# A nanobody against the strands and loops of a DUF3168 protein

The site on this DUF3168 domain-containing protein posed a mixed chemical problem. Methionine, valine, alanine and tyrosine offered nonpolar surface, but they lay among glutamates, arginines and exposed backbone groups, all costly to take out of water without a partner. A nanobody had to accommodate both kinds of chemistry within one footprint.

Target sequence: MNLEQMLETGLKIPGIKSFFPIIPPCFTWYLVSAGAGLLGNGEETELAEQYQVDIWCVIRDEAVRLTEQARKVIMSERFNMVPTISYGYDTNGKLWRGTIMFYHVKEDN

Starting nanobody: QVQLQESGGGLVQPGGSLRLSCAASGFTSNVTAMSWVRQAPGEGREWVSDIDSDDGDTFYADSVKGRFTIARDNVKNTLYLLMDSLKSDDTAVYYCARLVLIDPETGTFKRHWGQGTQVTVSS

Computed backbone of the complex, before any changes:
């Protein structure tokens, strides 16, 4: 999965890694966690990665629209699952933020 | 415990059609996806199709796209694979699987497998 390319193509806004300055509208993303393991009964679990995408906008309604569009783009890839969305306002940057967190479950037969 | 039971396999001629079914005994919450996977003799397992429980989005391997259709009947708790235009290369044991979210805080997922049903395509 190429999350940055998917979102740049689907949203038509640039992806920005942890570099400043942030020039809205844009998005940032990072891998939050990854892993698989065994349950207490010895059963194996699947390898899953958790991602966070933040969408930065000057205008609140644009942040909402782009975040919902990002959800659709993300969920169009197989095994992207369990999306959650939240919104906030960054007073220092004077930007609205839409946040999507989701899991990507790796294919392994 | 959920148990998955496939049915509907059999012998069919090339160009023929079959419908596979996968019935789940017992009710489970947090099923995030259901899948069909096949294994031909002497080969590894090959993913065939998924249906996402959240949106009902469907996904297909290139080898079956346009010929196979995945569907779910939520009332009967049954997953289907409708196979058209069957080819000899489709001969395999077909398994259904469920992907279940065990713990949303840790992102712990578990896959449950059925027993398989044989599909044979030969002239």
């Amino acid at each position: 999965m190429n999350l940055e390319q998917m979102l740049e193509t689907g949203l038509k806004i640039p992806g920005i890694k942890s570099f400043f300055p942030i020039i809205p509208p844009c998005f940032t993303w990072y891998l939050v966690s990854a892993g698989a393991g065994l349950l207490g009964n010895g059963e194996e679990t699947e390898l899953a990665e958790q991602y966070q995408v933040d969408i930065w906008c000057v205008i609140r309604d644009e942040a909402v629209r782009l975040t919902e569009q990002a959800r659709k783009v993300i969920m169009s890839e197989r095994f992207n699952m369990v999306p959650t969305i939240s919104y906030g306002y960054d007073t220092n940057g004077k930007l609205w933020r839409g946040t999507i967190m989701f899991y990507h479950v790796k294919e392994d037969n | 415990q959920v148990q998955l039971q496939e049915s509907g396999g059999g012998l069919v001629q090339p160009g023929g059609s079959l419908r596979l079914s996968c019935a789940a005994s017992g009710f489970t919450s947090n099923v995030t996806a259901m899948s069909w996977v096949r294994q031909a003799p002497g080969e590894g397992r090959e993913w065939v199709s998924d249906i996402d429980s959240d949106d009902g989005d469907t996904f297909y391997a290139d080898s079956v796209k346009g010929r196979f259709t995945i569907a779910r009947d939520n009332v009967k708790n049954t997953l289907y694979l409708l196979m058209d235009s069957l080819k000899s290369d489709d001969t395999a044991v077909y398994y259904c699987a469920r992907l279940v979210l065990i713990d949303p805080e840790t992102g712990t997922f578990k896959r449950h497998w059925g027993q398989g049903t044989q599909v044979t395509v030969s002239s």

All structures and binding effects were predictions from modelled interfaces, and none was measured. Residues were numbered sequentially along each chain, without an antibody scheme. Each variant was compared with the parent, the best design up to that point.

At the start, the binder's framework Trp47 and CDR2 residues Asp50 and Phe59 gathered around target Arg78, while CDR1 lay against target Phe79 and Met81. CDR3 covered the target's strand residues Ala48, Tyr103 and Val105 and followed its acidic loop from Glu43 to Glu46.

## The Arg78 loop and the binder's phenylalanines

According to the structural model, D52H increased binding to the target. In CDR2, Asp52 had only grazed target Met75 and Asn80, whereas histidine lay against target Arg78 and hydrogen-bonded to its backbone. Binder Asp55 also gained a salt bridge to target Arg71, CDR1 contacts shifted around target Met81 and Val82, and binder Asp50 and Leu99 lost contact with target Phe79. A ring able to donate a hydrogen bond probably suited this loop better than a carboxylate. The variant became the parent.

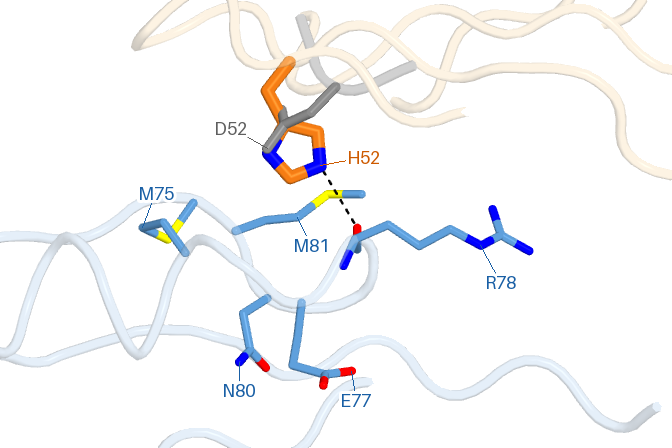
D52H beside target Met75, Glu77, Arg78, Asn80 and Met81, with the old side chain in gray, the new one in orange and target residues in blue. Here and below, any dashes link polar atoms that lie close in one sampled model; a bond that most other predictions lack is treated as absent in the text.

Looked at F109R next, and the predicted call was sharply reduced binding. Phe109 in CDR3 had rested against target Glu46, Ala48, Tyr103 and Val105, with a main-chain hydrogen bond to Glu46. With arginine, no reliable binding mode emerged. The likely cost was replacing a flat hydrophobic ring with a charge in a largely nonpolar hollow.

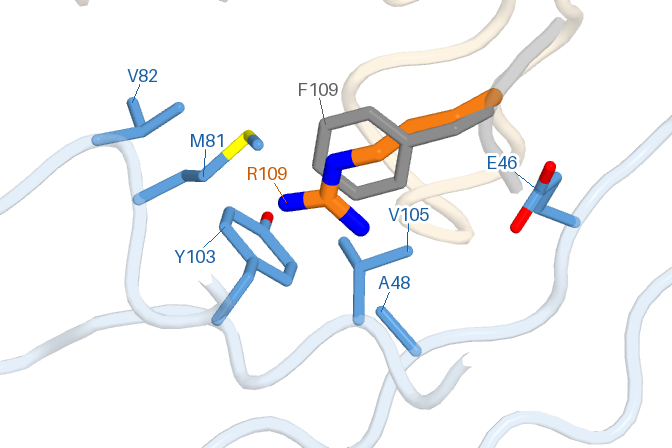
F109R laid onto the parent's pose, with target Glu46, Ala48, Met81, Val82, Tyr103 and Val105.

The predicted affinity of the F59R variant, set against the parent, came out far behind. Phe59 in CDR2 had covered target Ser76, Glu77 and Arg78, where a helix gives way to a loop, and the variant could not be placed with confidence. Although those target residues are polar, their backbone and side-chain carbons apparently made a good seat for an aromatic ring.

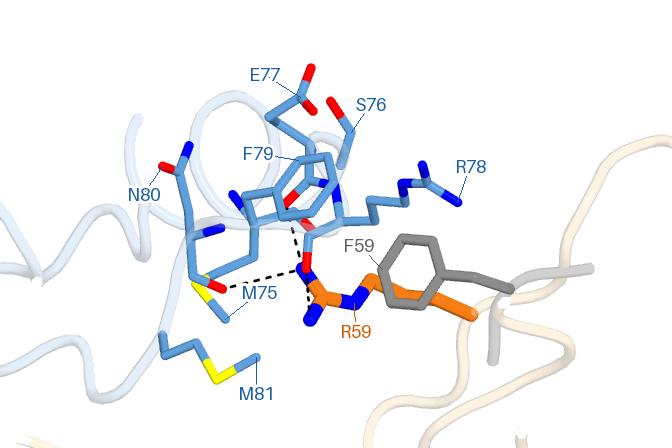
F59R beside the target stretch from Met75 to Met81.

## The nonpolar surface around Met81 and Tyr103

As a result of L101I, predicted affinity was neither gained nor lost. The parent's Leu101, in CDR3, only brushed target Tyr103, and isoleucine settled more fully against it. Moving the branch point thus added contact without a discernible benefit, and Leu101 stayed.

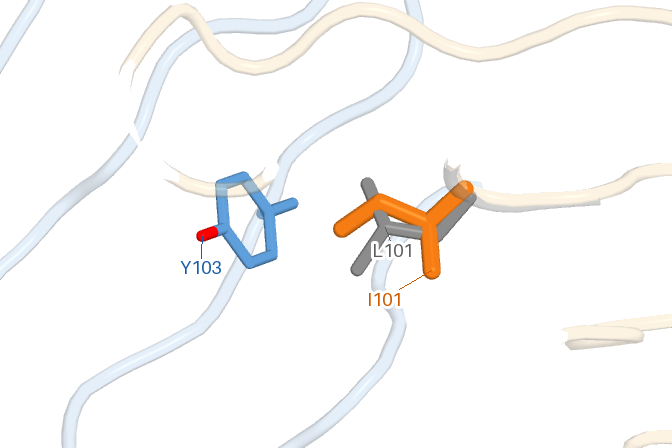
L101I beside target Tyr103.

According to the prediction, the L99V variant bound the target worse than the parent. Leu99 in CDR3 had reached target Met81 and Val105, while valine, a carbon shorter, kept only a glancing contact with Met81. Since both side chains are hydrophobic, the loss suggested that reach mattered here.

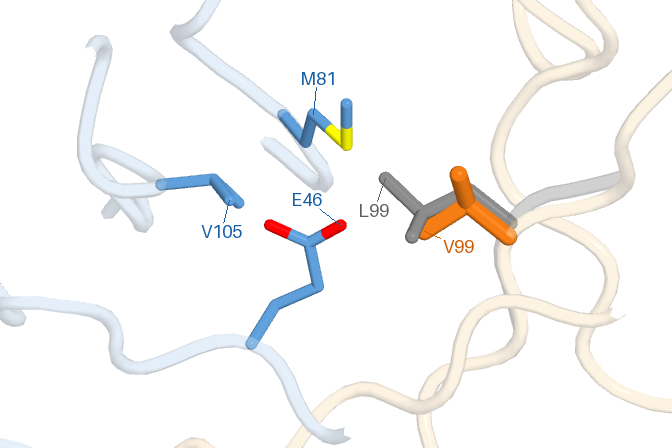
L99V with target Glu46, Met81 and Val105.

In the structural model, F109K greatly decreased binding. The ring's contacts with target Glu46, Ala48, Tyr103 and Val105 gave way to a complex too uncertain to interpret. Lysine, like arginine, might have been expected to pair with Glu46, but neither cation seemed able to replace the binder's phenylalanine.

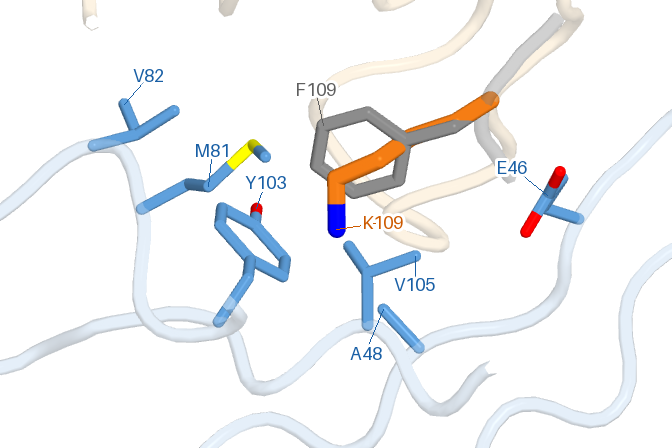
F109K superimposed on the parent's pose, with target Glu46, Ala48, Met81, Val82, Tyr103 and Val105.

For T32F, the predicted call was much weaker binding. Thr32 in CDR1 had sat against target Val82, and the phenylalanine variant found no dependable position on the target. A large ring may simply not have fitted where the compact threonine did, however nonpolar the neighbourhood.

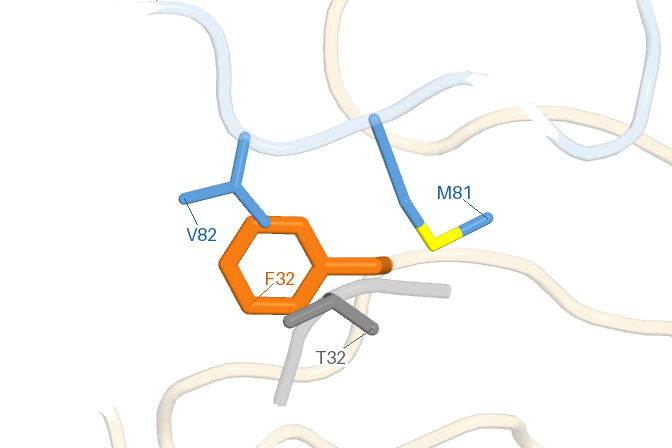
T32F beside target Met81 and Val82.

The modelled affinity of the P104V variant came out even with the parent's. Pro104 in CDR3 hydrogen-bonded to target Tyr103 through its backbone, and valine did the same. A main-chain contact can survive a change of side chain, which probably explained the tolerance. Proline was retained.

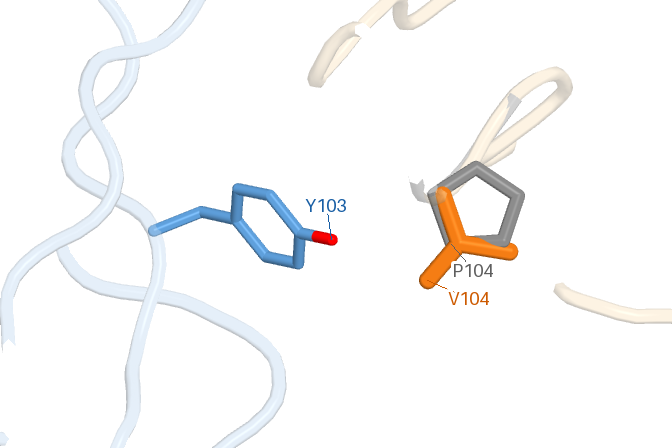
P104V beside target Tyr103.

T106E brought neither a gain nor a loss in predicted affinity. Thr106 in CDR3 had leaned on target Gly37, whereas glutamate skimmed target Gly35, Ala36 and Ala48. The carboxylate presumably remained in water, and the threonine contact appeared to be worth little. The parent was unchanged.

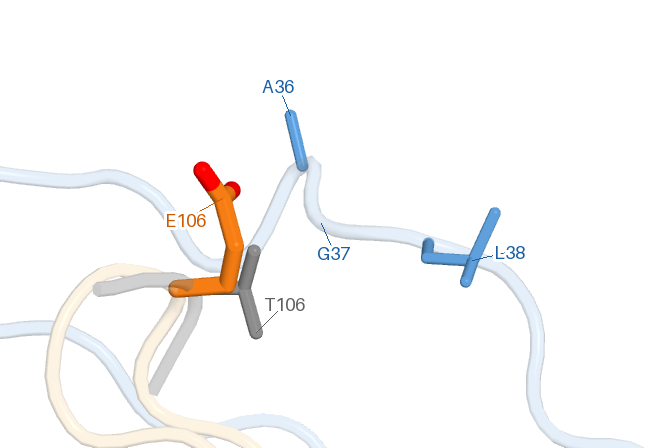
T106E with target Ala36, Gly37 and Leu38.

## CDR2 along the target helix

The F59Q variant was predicted to bind far worse than the parent. Without the binder's ring across target Ser76, Glu77 and Arg78, there was again no trustworthy bound arrangement. Glutamine is neutral, so charge repulsion could not account for both results at this position. Loss of the broad aromatic face was the simpler inference.

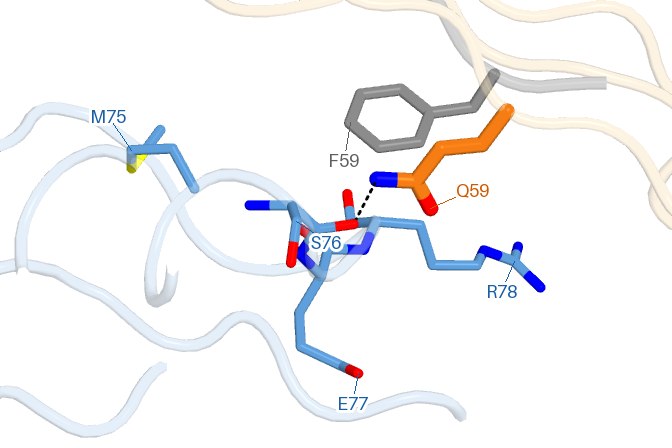
F59Q with target Met75, Ser76, Glu77 and Arg78.

According to the structural model, D54Q left binding essentially unaffected. In the parent, Asp54 formed a salt bridge with target Arg71 and touched target Pro83. Glutamine kept only the proline contact. Exposed ion pairs often barely repay the cost of displacing water, which may have been the case here. Asp54 stayed.

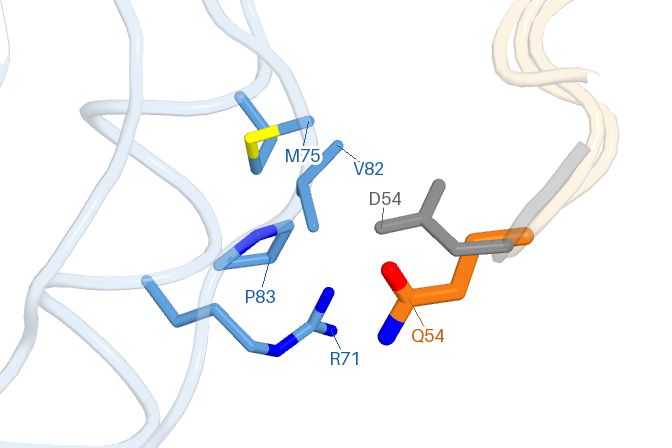
D54Q with target Arg71, Met75, Val82 and Pro83.

Looked at H52K, which was predicted to do next to nothing to binding. Lysine traded histidine's hydrogen bond to the target Arg78 backbone for bonds to the backbone of target Met75, Glu77 and Asn80, and lay along Met75 and Arg78. Binder Phe109 also picked up target Met81. Carbonyls at the end of a helix welcome donors, so either side chain plausibly met the same need, one that aspartate could not. His52 was kept.

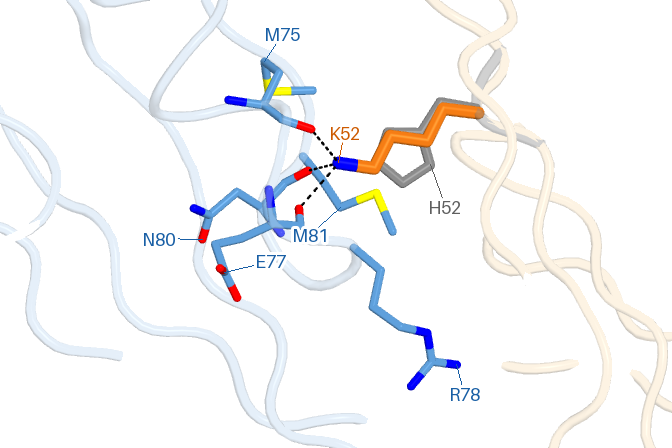
H52K with target Met75, Glu77, Arg78, Asn80 and Met81.

Set against the parent, the computed affinity of the D55S variant came out level. Serine made no lasting contact with the target, and both binder positions 54 and 55 lost their salt bridges to target Arg71. This suggested that the Asp55 bridge, which had appeared with D52H, was not the main source of that earlier gain.

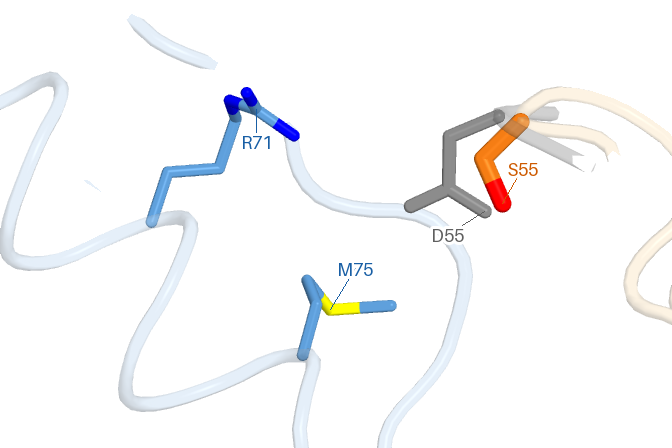
D55S beside target Arg71 and Met75.

With D55G, predicted affinity was again neither gained nor lost. Glycine came only marginally within reach of target Arg71, and the bridge from binder Asp54 disappeared along with that of Asp55. Even removing the side chain was tolerated, so pairing with Arg71 looked dispensable. Neither substitution at position 55 was carried forward.

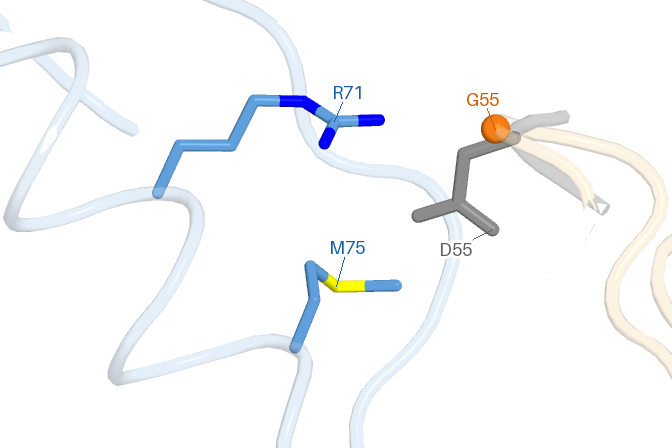
D55G beside target Arg71 and Met75.

## Side chains facing Met81 and Arg78

According to the prediction, the L99Q variant bound far worse than the parent. Binder Leu99 had spanned target Met81 and Val105, and glutamine yielded no credible complex. It had the length that valine lacked, but its amide would probably have been buried without a partner. Together the variants implied a need for both reach and hydrophobicity.

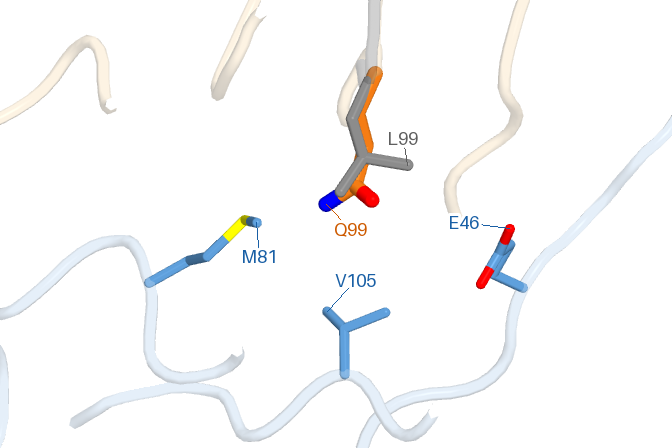
L99Q laid onto the parent's pose, with target Glu46, Met81 and Val105.

The structural model indicated that D50R decreased binding. Asp50 in CDR2 had formed a salt bridge with target Arg78. Arginine instead hydrogen-bonded to that residue's backbone and paired with target Glu107, while binder Asp54 lost its bridge to target Arg71. The new contacts did not compensate, perhaps because target Arg78, flanked by binder Trp47 and Phe59, now had a like charge nearby in place of its counterion.

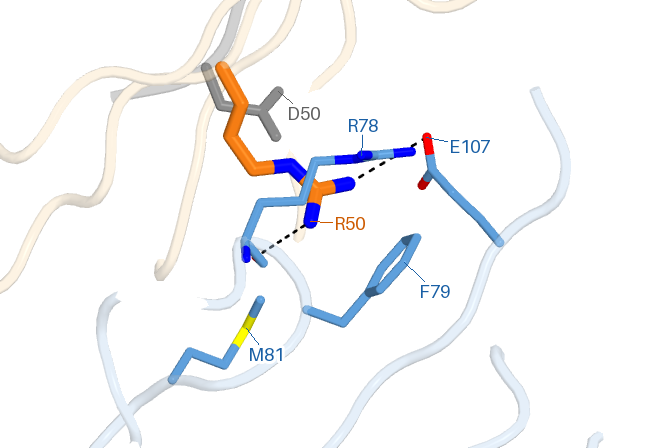
D50R with target Arg78, Phe79, Met81 and Glu107.

## CDR3 beside Gly35 and Ala48

The predicted call on T106H was enhanced binding. Binder Thr106 had touched target Gly37, yet histidine held no consistent target contact. Elsewhere, binder Ile102 gained contact with target Leu39, and binder Arg111 with target Glu107. Hydrogen bonds were lost from binder Gly107 to target Ala48, and from binder Arg111 and Trp113 to target Glu44. CDR3 seemed to have resettled, but the contacts did not clearly explain the gain. This variant, carrying D52H+T106H, became the parent.

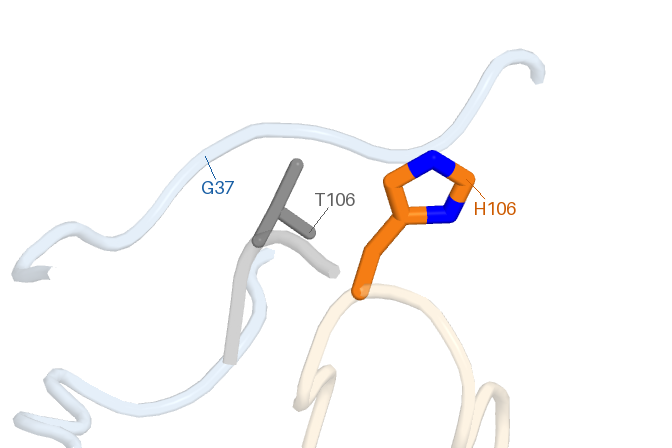
T106H beside target Gly37.

The predicted affinity of the G107A variant, set against that new parent, came out ahead. Binder Gly107 had made only faint contact with target Ala48 and Tyr103, whereas alanine nestled among target Ala34, Ala48, Glu49 and Tyr103. Binder His106 gained a main-chain hydrogen bond with target Gly35, and binder Leu101 closed onto target Tyr103. Binder Ala33, Phe109 and Lys110 lost packing against target Met81, Val82 and Glu43, respectively. The added methyl probably filled a small gap, and may also have restrained the loop. The substitution was kept.

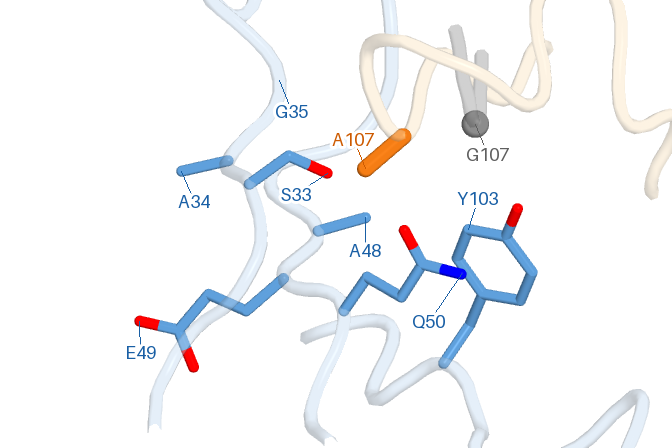
G107A with target Ser33, Ala34, Gly35, Ala48, Glu49, Gln50 and Tyr103.

## The whole interface

The best design carried D52H+T106H+G107A. It was predicted to bind far better than the start, and its interface was modelled with confidence.

Final nanobody: QVQLQESGGGLVQPGGSLRLSCAASGFTSNVTAMSWVRQAPGEGREWVSDIHSDDGDTFYADSVKGRFTIARDNVKNTLYLLMDSLKSDDTAVYYCARLVLIDPEHATFKRHWGQGTQVTVSS

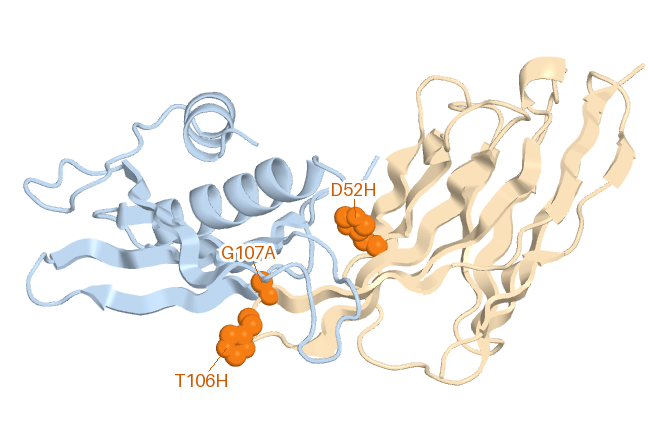
The final complex, with the target in pale blue, the binder in pale orange and the side chains that differ from the start as orange spheres.

The predictions favored a binder anchored by hydrophobic side chains: Phe59 across target Ser76 to Arg78, Phe109 among target Ala48, Tyr103 and Val105, and Leu99 reaching target Met81 and Val105. Around target Arg78, they favored an acid at binder position 50 and a hydrogen-bond donor, histidine or lysine, at 52. In CDR3, alanine was preferred to glycine at 107, and histidine to threonine at 106, the latter for no clear structural reason.

Binder positions 54, 55, 101 and 104 tolerated the substitutions tried, and salt bridges to target Arg71 added little predicted affinity. The changes to avoid, on these predictions, were charged or polar replacements for the hydrophobic anchors, a shorter side chain at 99, a bulky ring at 32 and a reversed charge at 50.